The target is the conjugal transfer protein TraD from Fusobacterium.

Target sequence: MGSLEKINDKIHKLKYNISLLRSRKKAQEKSESKKKRIERARKLLRLGILFEMTSTDIYSTELIIGYLLELKEKKIYEIGALKYYGNKILIENSIEKHDQREVIFLDTDEKKRRNHKLISFGALFEMTLTDTFSIAVLISYLENLHSLNDKEFDSYQENGEEYLKNRRKKNGE

Starting nanobody binder, numbered sequentially along the chain: QVQLVESGGGLVQAGGSLRLSCAASGFALPDYVVYWYRQAPGKEREWVAAIAPRPPVTEYADSVKGRFTISRDNAKNTVYLQMNSLKPEDTAVYYCYVRYFNEYWGQGTQVTVSA

Predicted starting complex, target first:
């Protein structure tokens, strides 16, 4: 067997091995992308559950957005106070295992509707860049929605409406 | 102890009216969102109306908009559901509901609307 023939056989073997490695890499990337989508859905569900826990899921998207935008303007000592109060709320209400809820895409229309609602509410934290605050901070801040006076309510509603209007304009362009 | 007690249900002719009451003990309703749900025989429990503590934001299911009105009397620690222009499809057990980290349901009150 000539030297050129041995080299050609080695080249074919390497090409086959490269093809196998590329196929495995593509499958791994597809699996990792699916895993990331599931993890994000679980994150959004956990965040959305905070609205159910505080019964603040009655409020409009606009109000909630305007209100959450203000959270980022709070000073460090205000965040510390929210965290302290939120921890007390969690202890007083014996909050257990809320983070243990699975991401379930259920077959029943009721369960699908609830999960879609929760994901939609959880996404509001991402939209306003408030999803990095602790659960204690978010719970106490959300609970204060129930204590807004009419002036505060109207101001947050207007700010949230303006935010969404500007966001639709940016995405539409 | 936290308790919710509904009252005001009964039998009524189509087109008639009823007012349901939900009285609470063990917590102050002004601090909570109060919901009304209903459950017809063989069906899922469905949301009907809700009232927020402050400001008094109200929300209604499409099937009852314009016919039902939710209100509260904080001095009496009571929430009302005024049901007008009742239809046979409104026949159900009506429940008062509060959610604040835990779920609290009343025992229900029967509303029956005859043709």
């Amino acid at each position: 067997m000539g030297s050129l023939e041995k080299i050609n056989d080695k080249i074919h073997k390497l090409k086959y091995n490269i093809s196998l490695l590329r196929s495995r890499k593509k499958a791994q990337e597809k699996s990792e992308s699916k895993k990331k989508r599931i993890e994000r859905a679980r994150k959004l569900l956990r965040l959305g559950i905070l609205f159910e826990m505080t019964s603040t899921d009655i409020y409009s998207t606009e109000l909630i957005i305007g209100y959450l935008l203000e959270l980022k303007e709070k000073k460090i000592y205000e965040i510390g106070a929210l965290k302290y109060y939120g921890n007390k709320i969690l202890i007083e209400n014996s909050i257990e295992k809320h983070d243990q809820r699975e991401v379930i895409f259920l077959d029943t229309d009721e369960k699908k509707r609830r999960n879609h609602k929760l994901i939609s509410f959880g996404a509001l934290f991402e939209m306003t860049l408030t999803d990095t605050f602790s659960i204690a901070v978010l719970i106490s801040y959300l609970e204060n929605l129930h204590s807004l006076n009419d002036k505060e309510f109207d101001s947050y509603q207007e700010n949230g409406e303006e935010y969404l209007k500007n966001r639709r304009k940016k995405n539409g362009e | 102890q936290v308790q919710l007690v509904e009252s005001g249900g009964g039998l009524v002719q189509a087109g008639g009216s009823l007012r349901l009451s939900c009285a609470a003990s063990g917590f102050a309703l002004p601090d909570y969102v109060v919901y009304w749900y209903r459950q017809a025989p063989g069906k899922e429990r469905e949301w009907v109306a809700a009232i927020a503590p402050r400001p008094p934001v109200t929300e209604y299911a499409d099937s009852v908009k314009g016919r039902f009105t939710i209100s509260r009397d904080n001095a009496k620690n009571t929430v009302y559901l005024q049901m007008n222009s009742l239809k046979p499809e409104d026949t159900a057990v009506y429940y008062c509901y509060v959610r604040y980290f835990n779920e609290y349901w009343g025992q229900g009150t029967q509303v029956t609307v005859s043709a």

All structures and outcomes here come from computational prediction, and none has been confirmed by experiment.

## Trial 1: Y35W

Y35W enlarges an aromatic side chain in the binder's CDR1. The starting design, which is the first parent sequence, has no reliably predicted position on the target, so Tyr35 has no known partners. The variant ranks worse and is dropped. Its placement is also uncertain, leaving no contacts to explain the result.

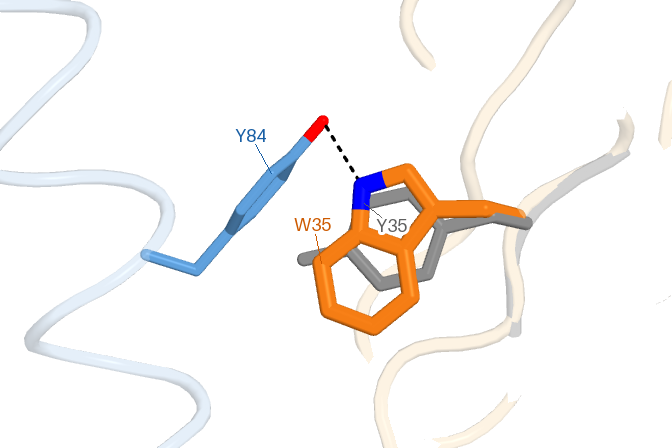
Y35W is shown near target Tyr84, with the old binder laid onto the new pose, the old side chain gray, the new one orange and target residues blue. Here and below, any dashes link polar atoms that lie close in one sampled model; the discussion ignores those that don't recur across predictions.

## Trial 2: A52N

A52N replaces a methyl group in CDR2 with a polar amide. Binder Ala52 likewise has no contacts that can be assigned. The mutation is predicted to weaken binding and is not kept. The complex remains too poorly defined to suggest why.

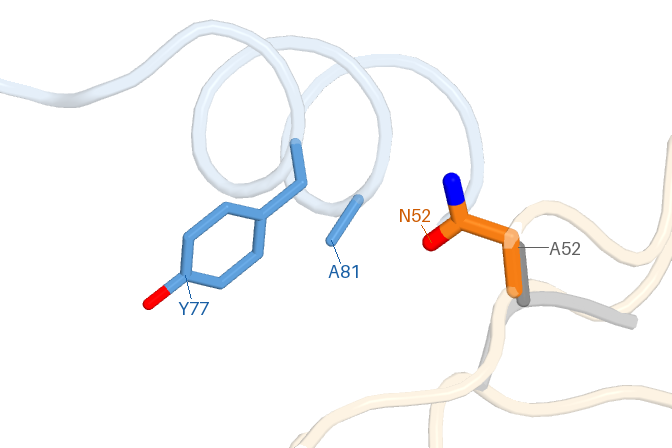
A52N is shown near target Tyr77 and Ala81, with the old binder laid onto the new pose.

## Trial 3: D31Y and Y100R

D31Y removes a negative charge from CDR1, and Y100R adds a positive one to CDR3. Neither old residue has an established partner. The pair ranks better and becomes the parent sequence.

A defined interface now appears. Binder Arg100 lies against target Thr54 and His146 and forms a salt bridge with Glu143, while binder Tyr31 makes no consistent contact. Arginine's reach and charge may help fix the loop beside the acidic residue, although the two mutations are not tested separately.

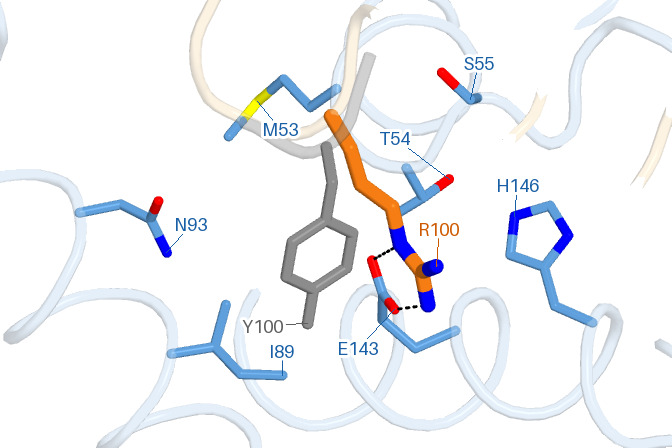
Y100R is shown with target Met53, Thr54, Ser55, Ile89, Asn93, Glu143 and His146.

## Trial 4: R99Q and E103K

R99Q neutralizes one CDR3 charge and E103K reverses another. Binder Arg99 touches target Glu52, hydrogen bonds to its backbone and pairs with Asp57, while its own backbone bonds to target Ser55. Binder Glu103 has no regular partner.

The variant ranks far worse and is discarded. It can no longer be placed with confidence. Glutamine cannot replace the salt bridge to Asp57, which is a plausible cause, but the lysine may also contribute.

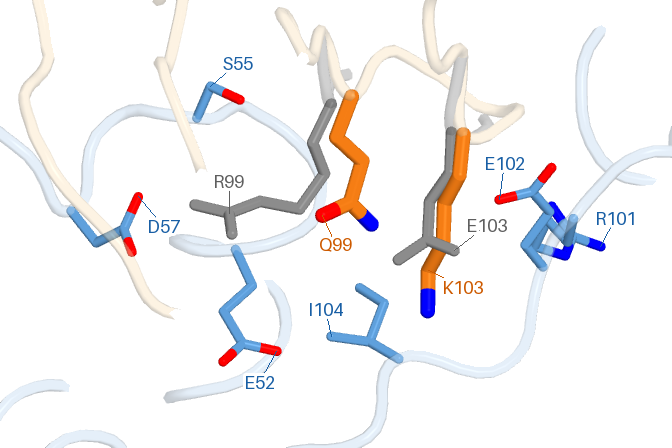
R99Q and E103K are shown with target Glu52, Ser55, Asp57, Arg101, Glu102 and Ile104, with the variant laid onto the earlier design's pose.

## Trial 5: R100L and N102Y

R100L and N102Y make CDR3 more hydrophobic. Binder Arg100 holds the salt bridge to target Glu143, and binder Asn102 hydrogen bonds to target Asn93. Together the mutations are predicted to weaken binding greatly, so the parent sequence stands. The defined arrangement disappears, perhaps because leucine offers Glu143 no charge, or because tyrosine fits poorly in place of asparagine.

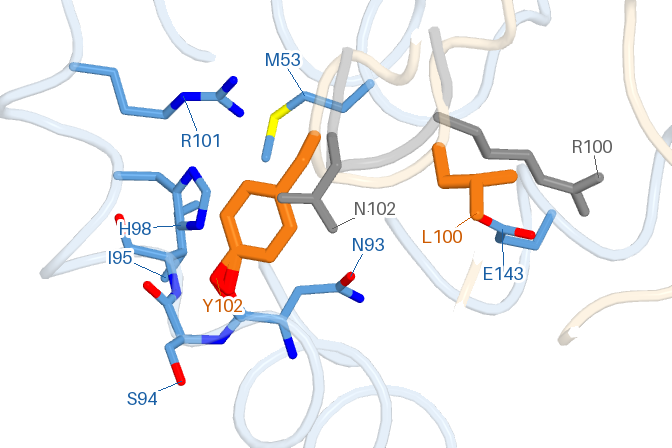
R100L and N102Y are shown with target Met53, Asn93, Ser94, Ile95, His98, Arg101 and Glu143.

## Trial 6: I51F and R99Y

I51F and R99Y put aromatic rings into CDR2 and CDR3. Binder Ile51 only grazes target Ile58, whereas binder Arg99 engages target Glu52, Ser55 and Asp57. This variant ranks far worse and is set aside, with no dependable complex to inspect. As in trial 4, the result fits a need for positive charge at position 99, though a second mutation again clouds the inference.

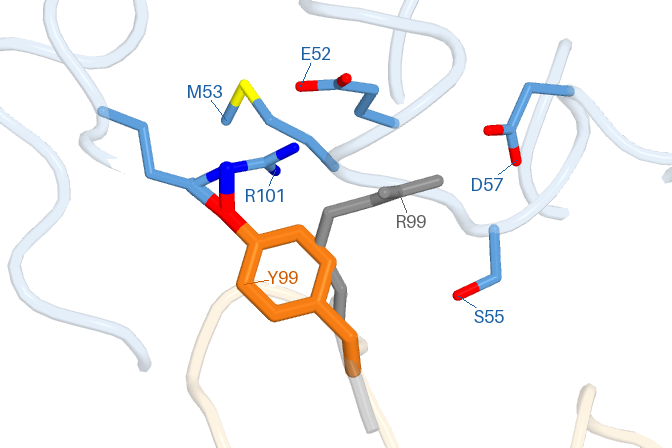
R99Y is shown with target Glu52, Met53, Ser55, Asp57 and Arg101.

## Trial 7: Y31R and V57P

Y31R changes a CDR1 residue with no lasting target contact. V57P changes a CDR2 valine that rests against target Ile58, Tyr59 and Phe153. Predicted binding is essentially unchanged, and the parent sequence is retained.

Binder Arg31 finds no steady partner either, and Pro57 keeps only the contact with target Tyr59. Hydrogen bonds from binder Arg54 to the target Leu148 backbone and from binder Asn102 to target Asn93 are lost. A new salt bridge between binder Glu44 and target Arg113 may offset these losses.

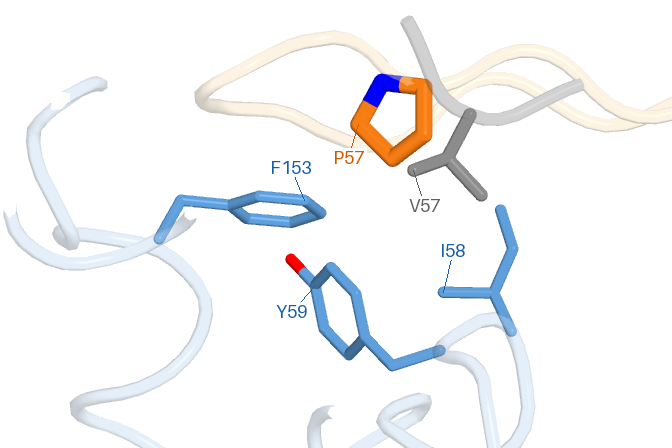
V57P is shown with target Ile58, Tyr59 and Phe153.

## Trial 8: Y97H and N102P

Y97H and N102P both alter CDR3, where Tyr97 has no persistent target contact and Asn102 bonds to target Asn93. The pair ranks far worse and is not carried forward. No credible placement remains. Since trial 7 loses the same hydrogen bond without an overall penalty, a likelier explanation is that proline's rigid backbone or the smaller ring at position 97 disturbs the loop.

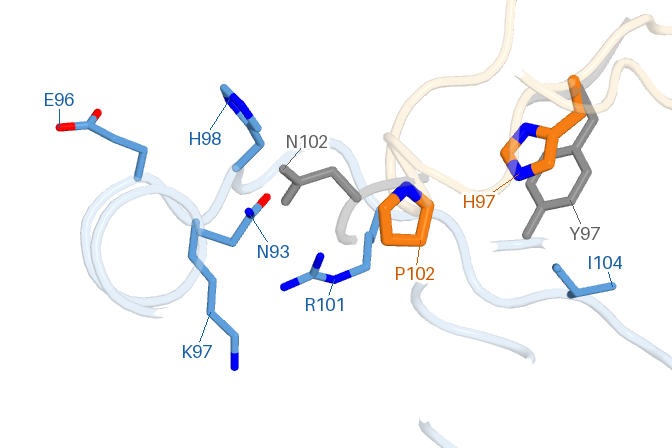
Y97H and N102P are shown with target Asn93, Glu96, Lys97, His98, Arg101 and Ile104, with the variant laid onto the earlier design's pose.

## Trial 9: A50V and P53Q

A50V adds bulk to a CDR2 alanine that brushes target Ile58. P53Q replaces a proline lying against target His146. A large loss of binding is predicted, and both mutations are dropped. The binder's position becomes uncertain. Valine may crowd the interface, or removing proline may loosen the loop.

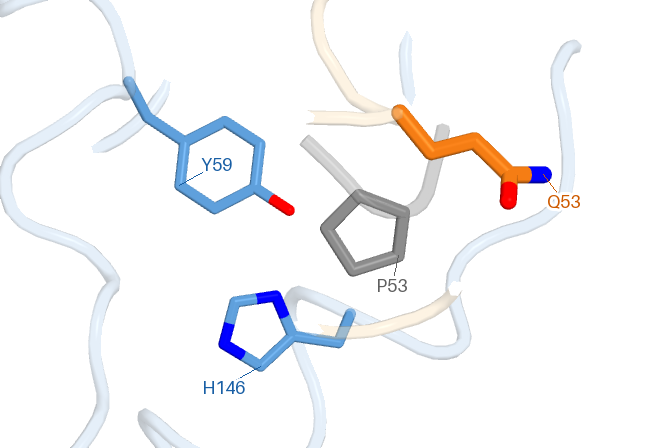
P53Q is shown with target Tyr59 and His146.

## Trial 10: N102L and E103W

N102L and E103W place hydrophobic side chains at the end of CDR3. Binder Asn102 bonds to target Asn93, while binder Glu103 lacks a stable contact. The variant ranks far worse, leaving the parent sequence in place. It has no well-defined complex, and the sparse old contacts do not explain so large an effect.

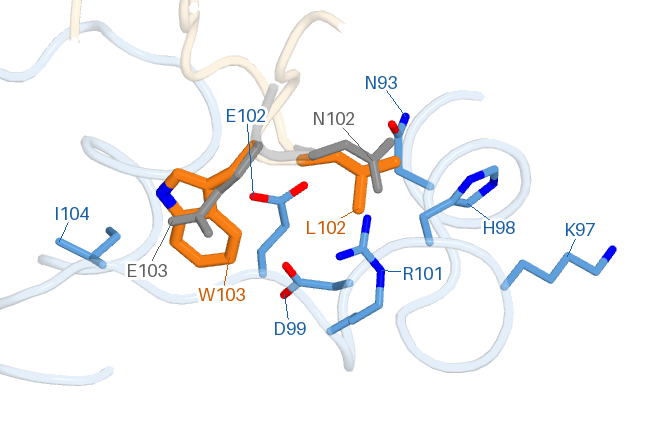
N102L and E103W are shown with target Asn93, Lys97, His98, Asp99, Arg101, Glu102 and Ile104.

## Trial 11: V57Y and F101Y

V57Y enlarges the CDR2 residue facing target Ile58, Tyr59 and Phe153. F101Y adds a hydroxyl to a CDR3 ring that sits among target Met53, Thr54, Ile89, Asn93, Ile139 and Glu143, with a backbone-to-backbone hydrogen bond to Met53. The pair is predicted to strengthen binding and becomes the parent sequence.

Both tyrosines preserve the old contacts. Binder Tyr57 adds a hydrogen bond to the target Ser60 backbone, and binder Tyr101 reaches target Ile95 and bonds to Glu143. Binder Asn102 loses its bond to target Asn93. Tyrosine seems to suit hydrophobic patches with polar rims, but the gain cannot be assigned to either mutation.

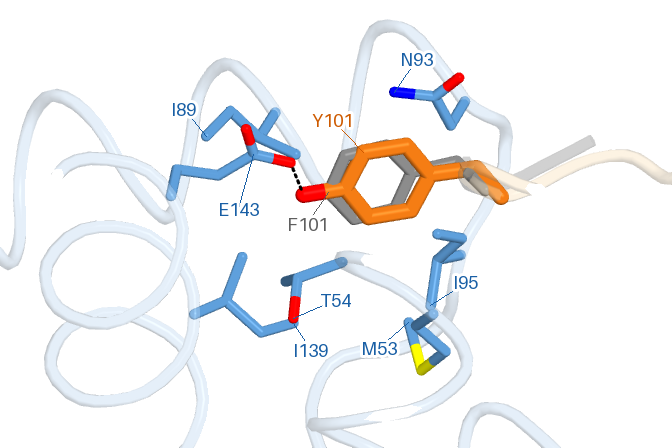
F101Y is shown with target Met53, Thr54, Ile89, Asn93, Ile95, Ile139 and Glu143.

## Trial 12: V33S

V33S substitutes a smaller, polar side chain for a CDR1 valine that touches target Ser55 and Ile58. The variant ranks far better and is the new parent sequence.

Binder Ser33 hydrogen bonds to target Asp57 and to the Ser55 backbone, and its own backbone also bonds to Ser55. The binder shifts, bringing framework Tyr37 into a hydrogen bond with target Glu110 and framework Trp47 against target Arg113. Binder Tyr57 gives up its bond to target Ser60, and binder Arg99 loses its bond to the target Glu52 backbone and its salt bridge to Asp57.

This single mutation accounts for the gain. Serine probably satisfies polar groups that valine could only cover, and its small size may let the binder settle more closely.

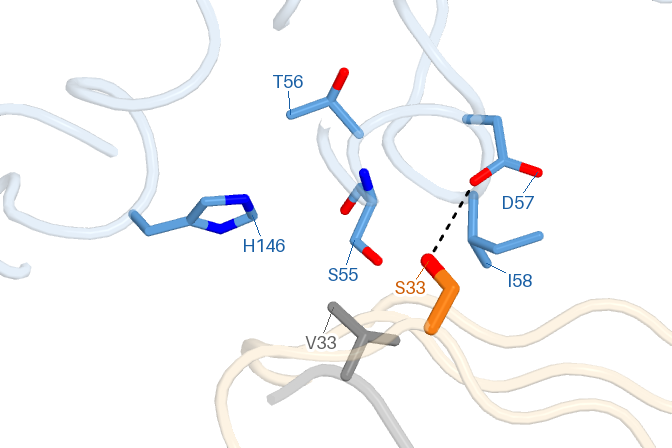
V33S is shown with target Ser55, Thr56, Asp57, Ile58 and His146.

## Trial 13: Y101F and N102L

Y101F removes the hydroxyl from binder Tyr101, which bonds to target Glu143 and contacts Met53, Ile89, Asn93 and Ile139. N102L replaces an asparagine that now only skims target Asn93. The variant ranks about level with the parent sequence, which is kept.

Binder Phe101 loses Glu143 but retains the other contacts, and Leu102 lightly touches target His98. The ring therefore seems to matter more than its hydroxyl. Tolerance of Leu102 also casts suspicion on E103W in trial 10, although that trial has a different parent sequence.

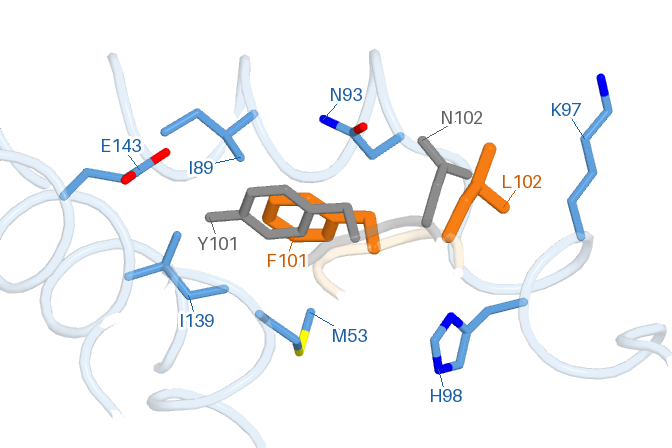
Y101F and N102L are shown with target Met53, Ile89, Asn93, Lys97, His98, Ile139 and Glu143.

## Trial 14: P53L and R100T

P53L changes the CDR2 proline beside target Ser55 and His146. R100T shortens a CDR3 arginine that lies along target Met53, Thr54 and Ser55, bonds to His146 and the Thr54 backbone, and pairs with Glu143.

The mutations are predicted to weaken binding sharply and are discarded. No reliable interface survives. Threonine lacks the length and charge to reproduce arginine's network, though the loss of proline, shared with trial 9, could also be responsible.

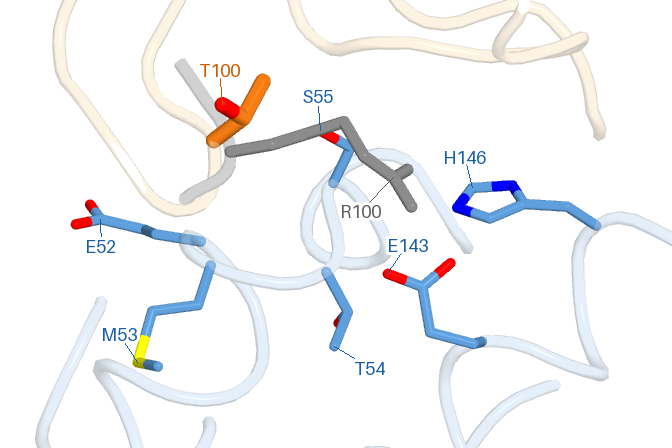
R100T is shown with target Glu52, Met53, Thr54, Ser55, Glu143 and His146.

## Trial 15: A52M and Y101R

A52M lengthens a CDR2 side chain nestled against target Ile58 and Tyr59. Y101R replaces the CDR3 ring between target Met53, Ile89 and Ile139 with a charged chain. The variant ranks far worse and is not kept. Its position on the target is unresolved. Methionine may not fit, and arginine may suit these hydrophobic neighbors poorly despite the nearby target Glu143.

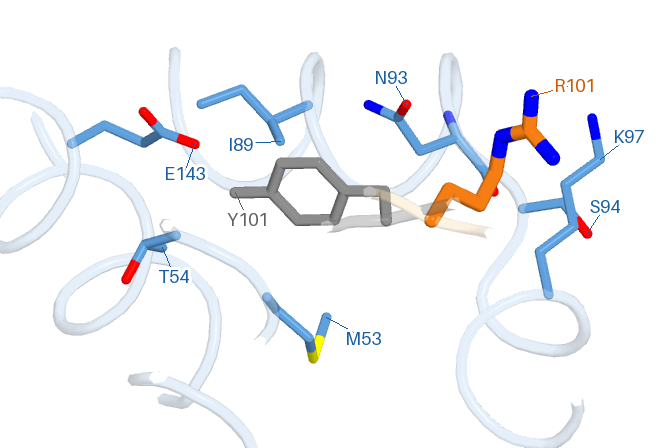
Y101R is shown with target Met53, Thr54, Ile89, Asn93, Ser94, Lys97 and Glu143, with the variant laid onto the earlier design's pose.

## Trial 16: Y32K and A52Y

Y32K replaces a CDR1 tyrosine in marginal contact with target Ser55. A52Y puts a large ring where binder Ala52 meets target Ile58 and Tyr59. Predicted binding falls steeply, and the parent sequence stays. Again the binder has no clear placement. Every larger residue tried at position 52 accompanies a worse ranking, which suggests limited room, although Y32K may share the blame here.

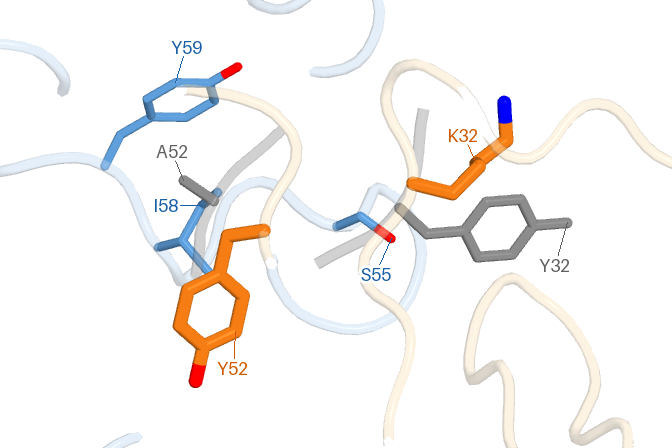
Y32K and A52Y are shown with target Ser55, Ile58 and Tyr59.

## What the predictions favor

The best design comes from trial 12 and carries D31Y, V33S, V57Y, Y100R and F101Y. It ranks far better than the start, and its interface is predicted with moderate confidence.

Final sequence: QVQLVESGGGLVQAGGSLRLSCAASGFALPYYSVYWYRQAPGKEREWVAAIAPRPPYTEYADSVKGRFTISRDNAKNTVYLQMNSLKPEDTAVYYCYVRRYNEYWGQGTQVTVSA

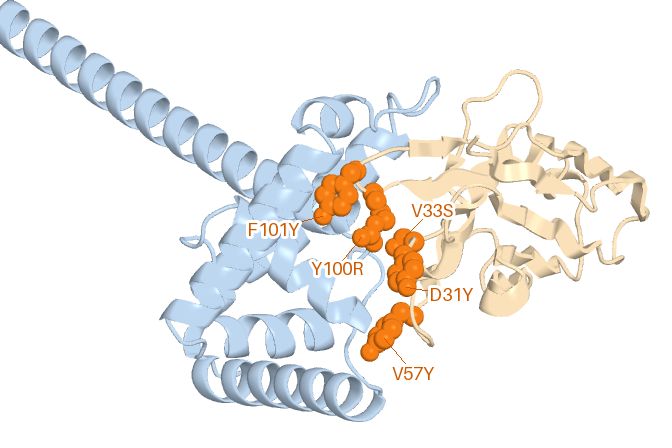
The final complex is shown with the target pale blue, the binder pale orange and the side chains that differ from the start as orange spheres.

The predictions favor a small hydrogen-bonding residue at binder position 33, facing target Ser55 and Asp57. This is the best-isolated lesson. Binder Tyr35 also bonds to Asp57.

In CDR3, they favor arginines at 99 and 100, pairing with target Glu52 and Glu143 respectively, although binder Arg99 also lies near the like charges of target Arg113 and Arg114. Position 101 appears to need an aromatic ring against target Met53, Ile89 and Ile139, with the hydroxyl optional.

In CDR2, the favored arrangement has small alanines at 50 and 52 against target Ile58, and proline at 53 beside target His146. Binder Tyr57 covers target Ile58, Tyr59, Leu63 and Phe153 and bonds to Gln157. Binder Arg54 and Glu59 form salt bridges with target Asp150 and Lys117 respectively, while framework Tyr37 and Trp47 extend the interface to target Glu110 and Arg113.

The changes to avoid are added bulk at binder position 52, loss of Pro53, removal of either CDR3 arginine and a charged replacement for the ring at 101. These cautions rest mostly on paired mutations, so each is less certain than the predicted benefit of Ser33.